A binder for this site on the Streptomyces tryptophan-rich sensory protein has to fit an uneven surface of helices, where aliphatic and aromatic side chains lie alongside charged groups that are costly to remove from water. All structures and outcomes here are computed rather than measured, so each verdict on binding is a prediction from a modelled interface.

Target sequence: MGAARRIQKRLGRRGSILAGIGTMELVYGLQVVIDPRYGVVRGVGVLTHLRPMPWWGVLWMLCGAAALVLAFEPKPKWDRWGFAAAWVPMEIWSLANLVAWLSGDFHQAWTSAVTWGVWAYIVTAINRWPEYYVRGNEYGA

Starting minibinder: SGNEQLDAISAAIDEYYGPRFAAADAEAAKGSEKGKEKLAVNTFLYLLFKHFVIWVYVMFLDDDDN

Predicted starting complex, target first:
Amino acid sequence: MGAARRIQKRLGRRGSILAGIGTMELVYGLQVVIDPRYGVVRGVGVLTHLRPMPWWGVLWMLCGAAALVLAFEPKPKWDRWGFAAAWVPMEIWSLANLVAWLSGDFHQAWTSAVTWGVWAYIVTAINRWPEYYVRGNEYGA
Amino acid sequence: SGNEQLDAISAAIDEYYGPRFAAADAEAAKGSEKGKEKLAVNTFLYLLFKHFVIWVYVMFLDDDDN
Repeated sequence: MGAARRIQKRLGRRGSILAGIGTMELVYGLQVVIDPRYGVVRGVGVLTHLRPMPWWGVLWMLCGAAALVLAFEPKPKWDRWGFAAAWVPMEIWSLANLVAWLSGDFHQAWTSAVTWGVWAYIVTAINRWPEYYVRGNEYGA
Repeated sequence: SGNEQLDAISAAIDEYYGPRFAAADAEAAKGSEKGKEKLAVNTFLYLLFKHFVIWVYVMFLDDDDN
């Protein structure tokens, strides 16, 4: 191993996932900011009673940027803040779509509520995983 | 400990939103569009804050073997 380290090793498995999620959130947030009436925001209409839709797009982008920056965090417990940042917009979208479905505003919102809810769950589950050691480095421990 | 603070926050959320749900539900039952709107917003915020409290508990506090 004594060779020079590369940025890819610093990223790790958790960091690679977090970077991917952060990138997706940046792109998604950018789309929401640029065209806040586009179809991807149809199920989150309840949010407009609180803030204009571009505000929520900026939230997506800020959370995505935080996740990307913290994907390179070398201290294990600090990358939890990256997963927390990634979780926020996904949970918001899941709950807003759920409300749209329950209130009858958008019958098909349940599919988006499930989609974003599953992503929020995945982020939560990954953040709870122990440090990655392939094939049980601490086998049965 | 930290979970006592989170339990207090969760209880405060319930206390804040309980009367607001009752008021919004009564207006929505009368067919009021304003009441239906308030019910939707309150439902979203209530669920968001409750899930945030649970999420913090699971992600940060429960990990300490409490």

The binder meets the target through its second helix and the loop that follows. All edits are to the binder, and the starting design serves as the first running best.

## Variant 1

The combination p.Thr43Trp + p.Leu48Ile + p.Val58Gln underperforms the start in silico. The original side chains rest on target Val99, on Ile92 and Leu95, and on Arg128, respectively. The variant cannot be placed reliably, so the responsible edit is unknown.

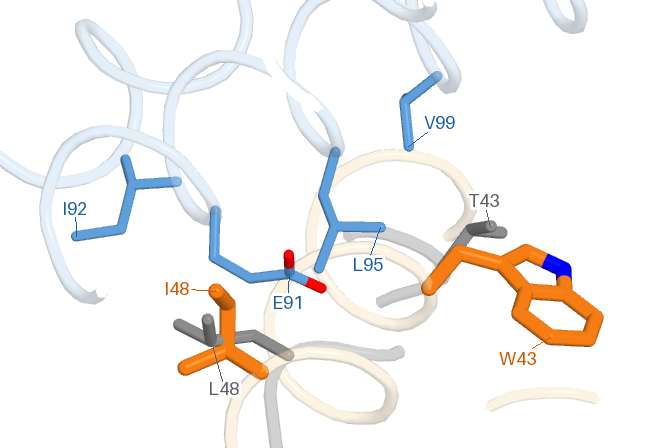
Edits p.Leu48Ile + p.Thr43Trp near target Ile92, Leu95 and Val99, with old side chains gray, new ones orange and target residues blue. Throughout, dashed lines are the polar contacts of just the one model drawn; the text counts only contacts that most of the models share.

## Variant 2

With p.Leu45Tyr + p.Met59Trp, predicted affinity is lower. Binder Leu45 originally meets target Leu50, while Met59 lies against target Thr124 and Asn127. Larger rings may crowd either spot, but the modelled complex is too uncertain to tell.

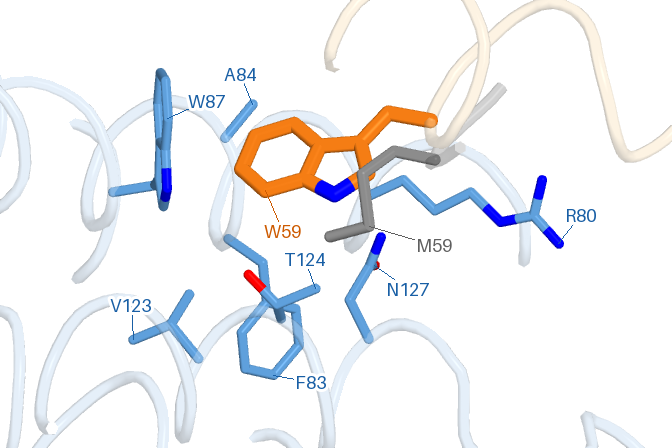
Edit p.Met59Trp among target Phe83, Trp87, Thr124 and Asn127.

## Variant 3

The loop edit p.Asp64Gly leaves predicted affinity about the same and is not kept. The aspartate only grazes target Lys77 and the glycine has no lasting partner, suggesting that this charge contributes little.

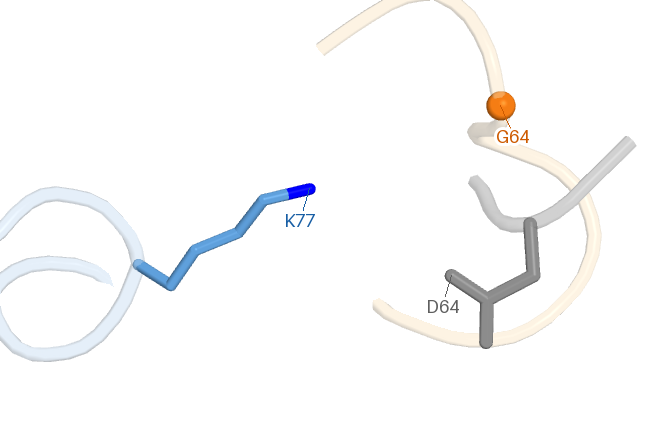
Edit p.Asp64Gly beside target Lys77.

## Variant 4

The pair p.Ala40Ser + p.Val58Ala roughly matches the running best in silico and is set aside. Binder position 40 stays at the fringe of the interface. Ala58 stops packing against target Arg128 but retains the backbone hydrogen bond to it, which needs no particular side chain.

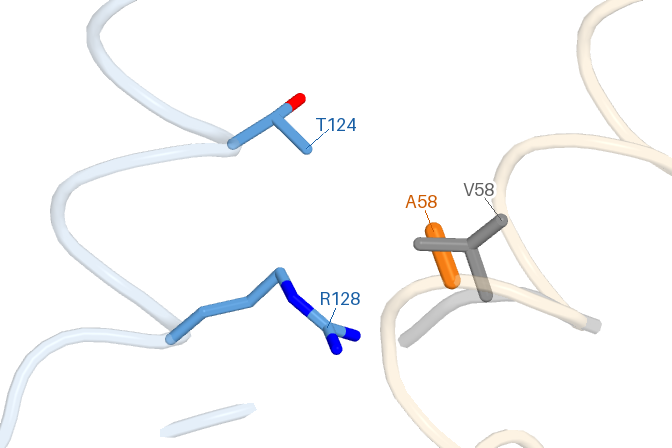
Edit p.Val58Ala near target Thr124 and Arg128.

## Variant 5

A large predicted loss follows p.Leu45Val + p.Leu47Lys + p.Leu48Arg. Between them, the leucines cover target Leu50, Ile92 and Leu95, and the variant finds no dependable binding position. Placing charges against this hydrocarbon surface is a plausible cause, though no edit is isolated.

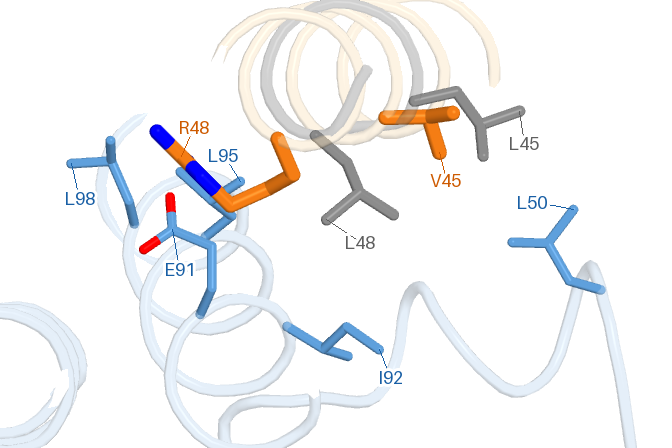
Edits p.Leu48Arg + p.Leu45Val, laid onto the earlier design's pose, near target Leu50, Ile92 and Leu95.

## Variant 6

The single edit p.Trp55Ala outperforms the start in silico and becomes the running best. The tryptophan touches target Phe83, Ala84, Trp87 and Thr124, with a hydrogen bond to the last, whereas alanine reaches only Trp87. However, binder Met59 now meets target Ala84 and Trp87, and binder Phe60 also reaches Ala84. The bulky indole, for all its contacts, probably keeps its neighbours from settling against the target.

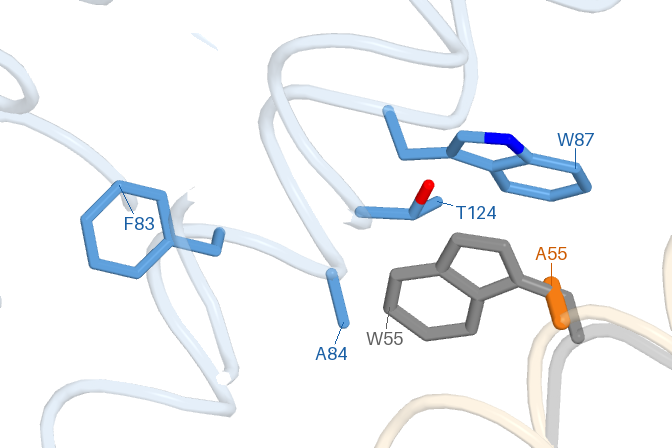
Edit p.Trp55Ala facing target Phe83, Ala84, Trp87 and Thr124.

## Variant 7

Adding p.Phe52Ile + p.Tyr57Arg gives a predicted gain, and both edits carry forward. Isoleucine keeps the phenylalanine's contact with target Trp87, while neither residue at binder position 57 engages the target steadily. Binder His51 newly reaches target Trp87, and binder Met59 reaches target Phe83. A smaller residue 52 may permit closer seating, but the two edits cannot be separated.

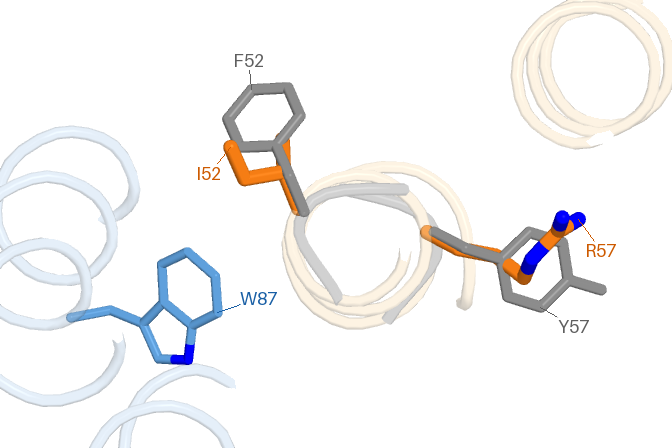
Edits p.Phe52Ile + p.Tyr57Arg with target Trp87.

## Variant 8

For p.Phe44Asp + p.Met59Arg, predicted affinity is far lower. Binder Phe44 spans target Val46, Leu47, Leu50, Ile92, Leu95 and Ala96, of which aspartate retains only Leu50. Arg59 keeps target Trp87 and Thr124 but gives up Phe83, Ala84 and Asn127, and the binder shifts position. Both edits put charge into largely nonpolar surroundings, which likely explains the loss.

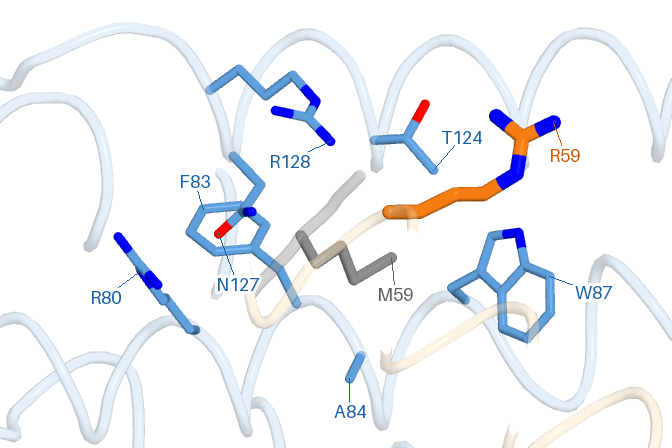
Edit p.Met59Arg among target Phe83, Trp87, Thr124 and Arg128.

## Variant 9

The set p.Phe21Ile + p.Ala55Gly + p.Met59Phe outperforms the running best in silico and replaces it. Phe59 preserves the methionine's packing and extends it to target Val123, while Gly55 only brushes target Trp87. Position 21, in the binder's first helix, has no stable target contact before or after. Binder Asp62 gains a salt bridge to target Arg128, although some packing is lost along the helix. A ring at 59 may suit the room left one turn away at 55, but no edit can take sole credit.

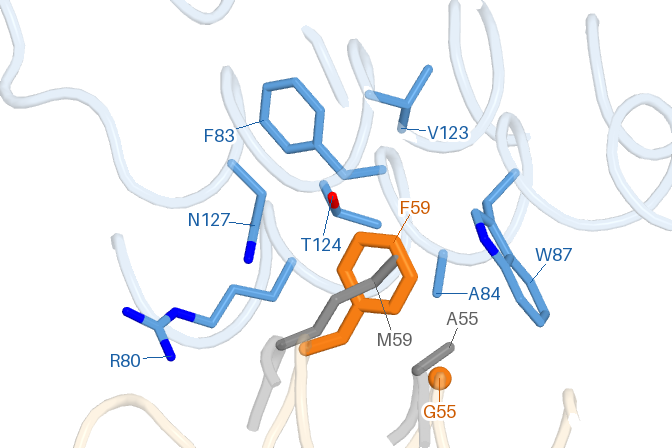
Edits p.Met59Phe + p.Ala55Gly against target Phe83, Trp87, Val123 and Thr124.

## Variant 10

On its own, p.Gly55Arg brings a large predicted loss. Arginine lies against target Trp87 and hydrogen-bonds to Thr124, yet binder Phe59 loses target Val123 and binder Asp62 loses its salt bridge. As with tryptophan here, a large side chain seems to make contacts at its neighbours' expense.

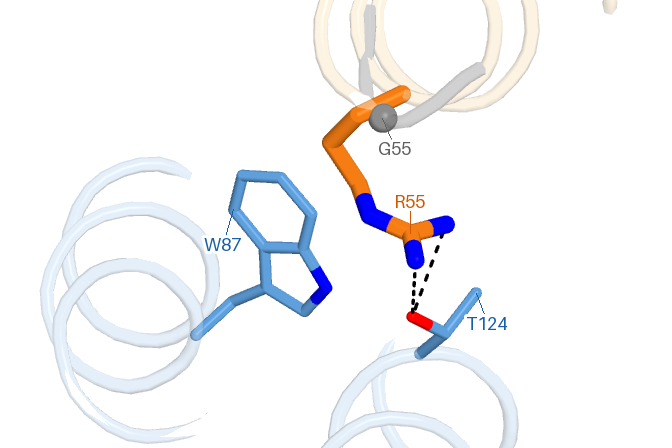
Edit p.Gly55Arg beside target Trp87 and Thr124.

## Variant 11

With p.His51Tyr + p.Phe59Gln + p.Asp63Gln, the design underperforms in silico by a wide margin. Tyr51 lacks the histidine's contact with target Trp87, and Gln59 gives up target Phe83, Trp87 and Val123. The glutamines add hydrogen bonds involving target Asn127 and Arg80, but these apparently cannot replace the aromatic packing.

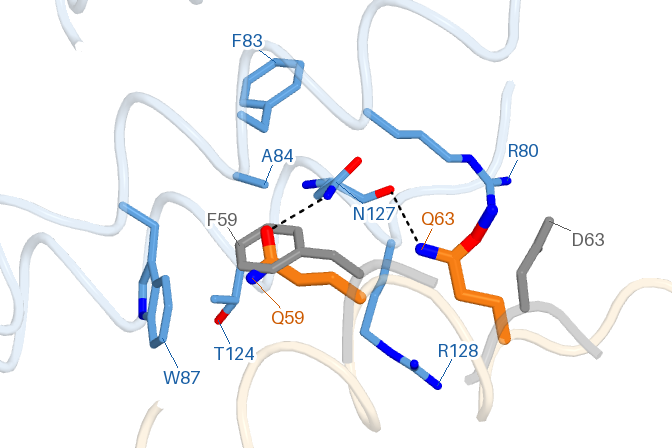
Edits p.Phe59Gln + p.Asp63Gln near target Arg80, Trp87, Asn127 and Arg128.

## Variant 12

After p.Leu61Met, predicted affinity is essentially unchanged, and the running best stands. Leucine has no persistent partner here and methionine merely skims target Arg80. An added salt bridge from binder Asp62 to that arginine brings no evident benefit.

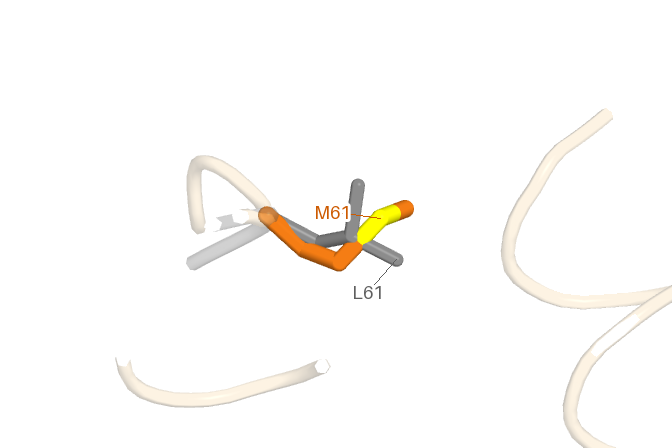
Edit p.Leu61Met, with no target residue close enough to draw.

## Variant 13

The pair p.Ala40Leu + p.Gly55Phe produces a large predicted loss. Leu40 now presses on target Val99, and Phe55 on target Ala84 and Trp87. Meanwhile binder Phe59 loses Trp87 and binder Phe60 loses Ala84. Competition from a bulky residue 55 again fits, although Leu40 may contribute.

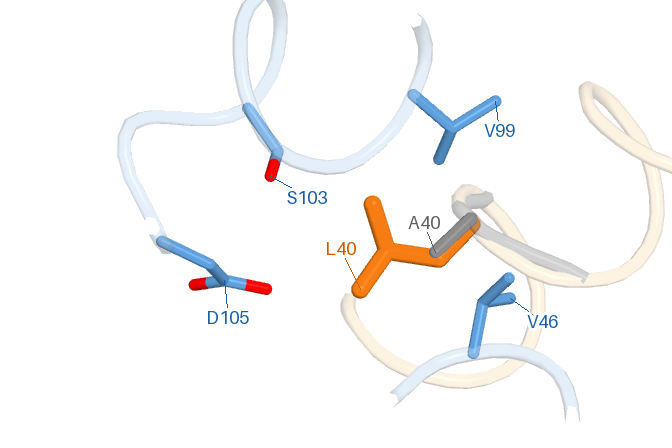
Edit p.Ala40Leu near target Val46, Val99 and Ser103.

## Variant 14

With p.Phe59Ser + p.Phe60Asp + p.Asp65Trp, predicted affinity is much lower. Ser59 keeps only the backbone hydrogen bond to target Arg80. Asp60 scarcely reaches that arginine, whereas the phenylalanine covers it along with target Trp81 and Ala84. In the binder's loop, Trp65 finds target Trp81, seemingly too little to offset the missing rings.

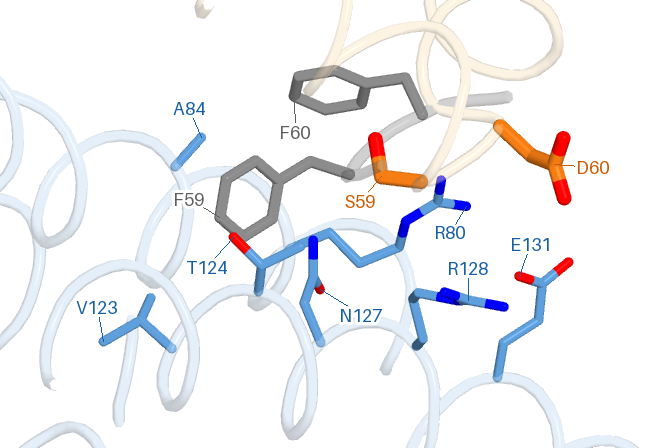
Edits p.Phe59Ser + p.Phe60Asp near target Arg80, Ala84, Val123 and Thr124.

## Variant 15

The combination p.Glu37Tyr + p.Leu47Val underperforms sharply in silico. Tyr37 still touches target His49 but lacks the glutamate's hydrogen bond. Val47 stays on target Leu95, while binder Phe44 loses target Ile92 and binder His51 loses target Trp87. The missing bond or valine's weaker helix preference may matter, but these modest contact changes do not fully explain so large a loss.

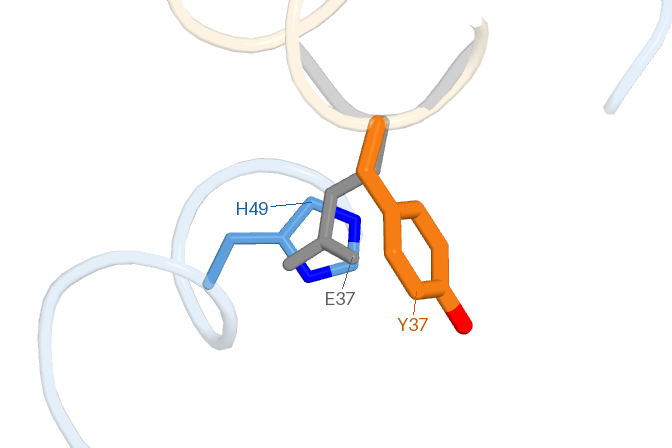
Edit p.Glu37Tyr beside target His49.

## Variant 16

Together, p.Phe60Gln + p.Asp62Glu give a predicted loss. Glutamine trades the ring's packing on target Arg80, Trp81 and Ala84 for a glancing touch on Arg80. Glutamate preserves the charge but not the salt bridge to target Arg128. Either change could be responsible.

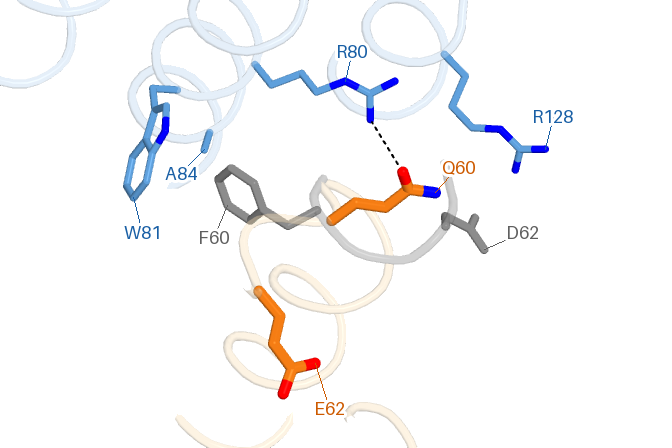
Edits p.Phe60Gln + p.Asp62Glu near target Arg80, Trp81, Ala84 and Arg128.

## What the target asks of a binder

The overall best is variant 9, with far higher predicted affinity than the start. It carries p.Phe21Ile + p.Phe52Ile + p.Trp55Gly + p.Tyr57Arg + p.Met59Phe, and its interface is modelled with confidence.

Final sequence: SGNEQLDAISAAIDEYYGPRIAAADAEAAKGSEKGKEKLAVNTFLYLLFKHIVIGVRVFFLDDDDN

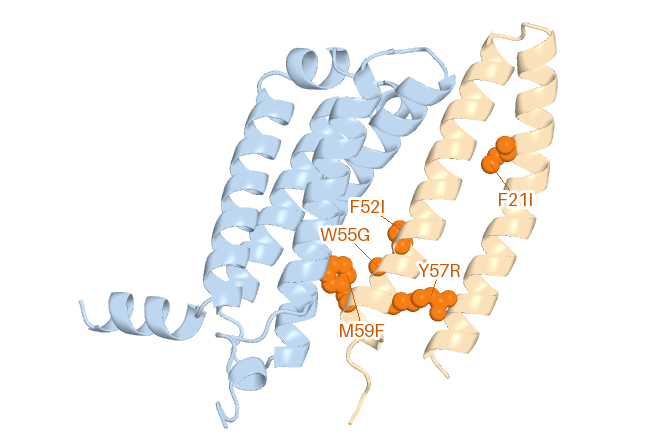
The whole final complex, with the target pale blue, the binder pale orange and side chains that differ from the start as orange spheres.

The predictions favor a helix with nonpolar anchors at both ends of its binding face. At one end, binder Phe44 and the leucines at 45, 47 and 48 cover the aliphatic patch around target Leu50 and Leu95. At the other, binder Phe59 sits among target Phe83, Trp87 and Val123, with binder Phe60 against target Trp81 and Ala84. Binder His51 lies between them, on target Trp87, Glu91 and Leu95. Acidic residues suit the edges, where binder Glu37 pairs with target His49 and binder Asp62 with target Arg128. These preferences are inferred from combined edits.

The best-isolated preference is for a small residue, alanine or glycine, at binder position 55, which appears to let the neighbouring anchors seat. The predictions favor avoiding bulk there and keeping charged or polar side chains out of the nonpolar anchors, even when they offer new hydrogen bonds.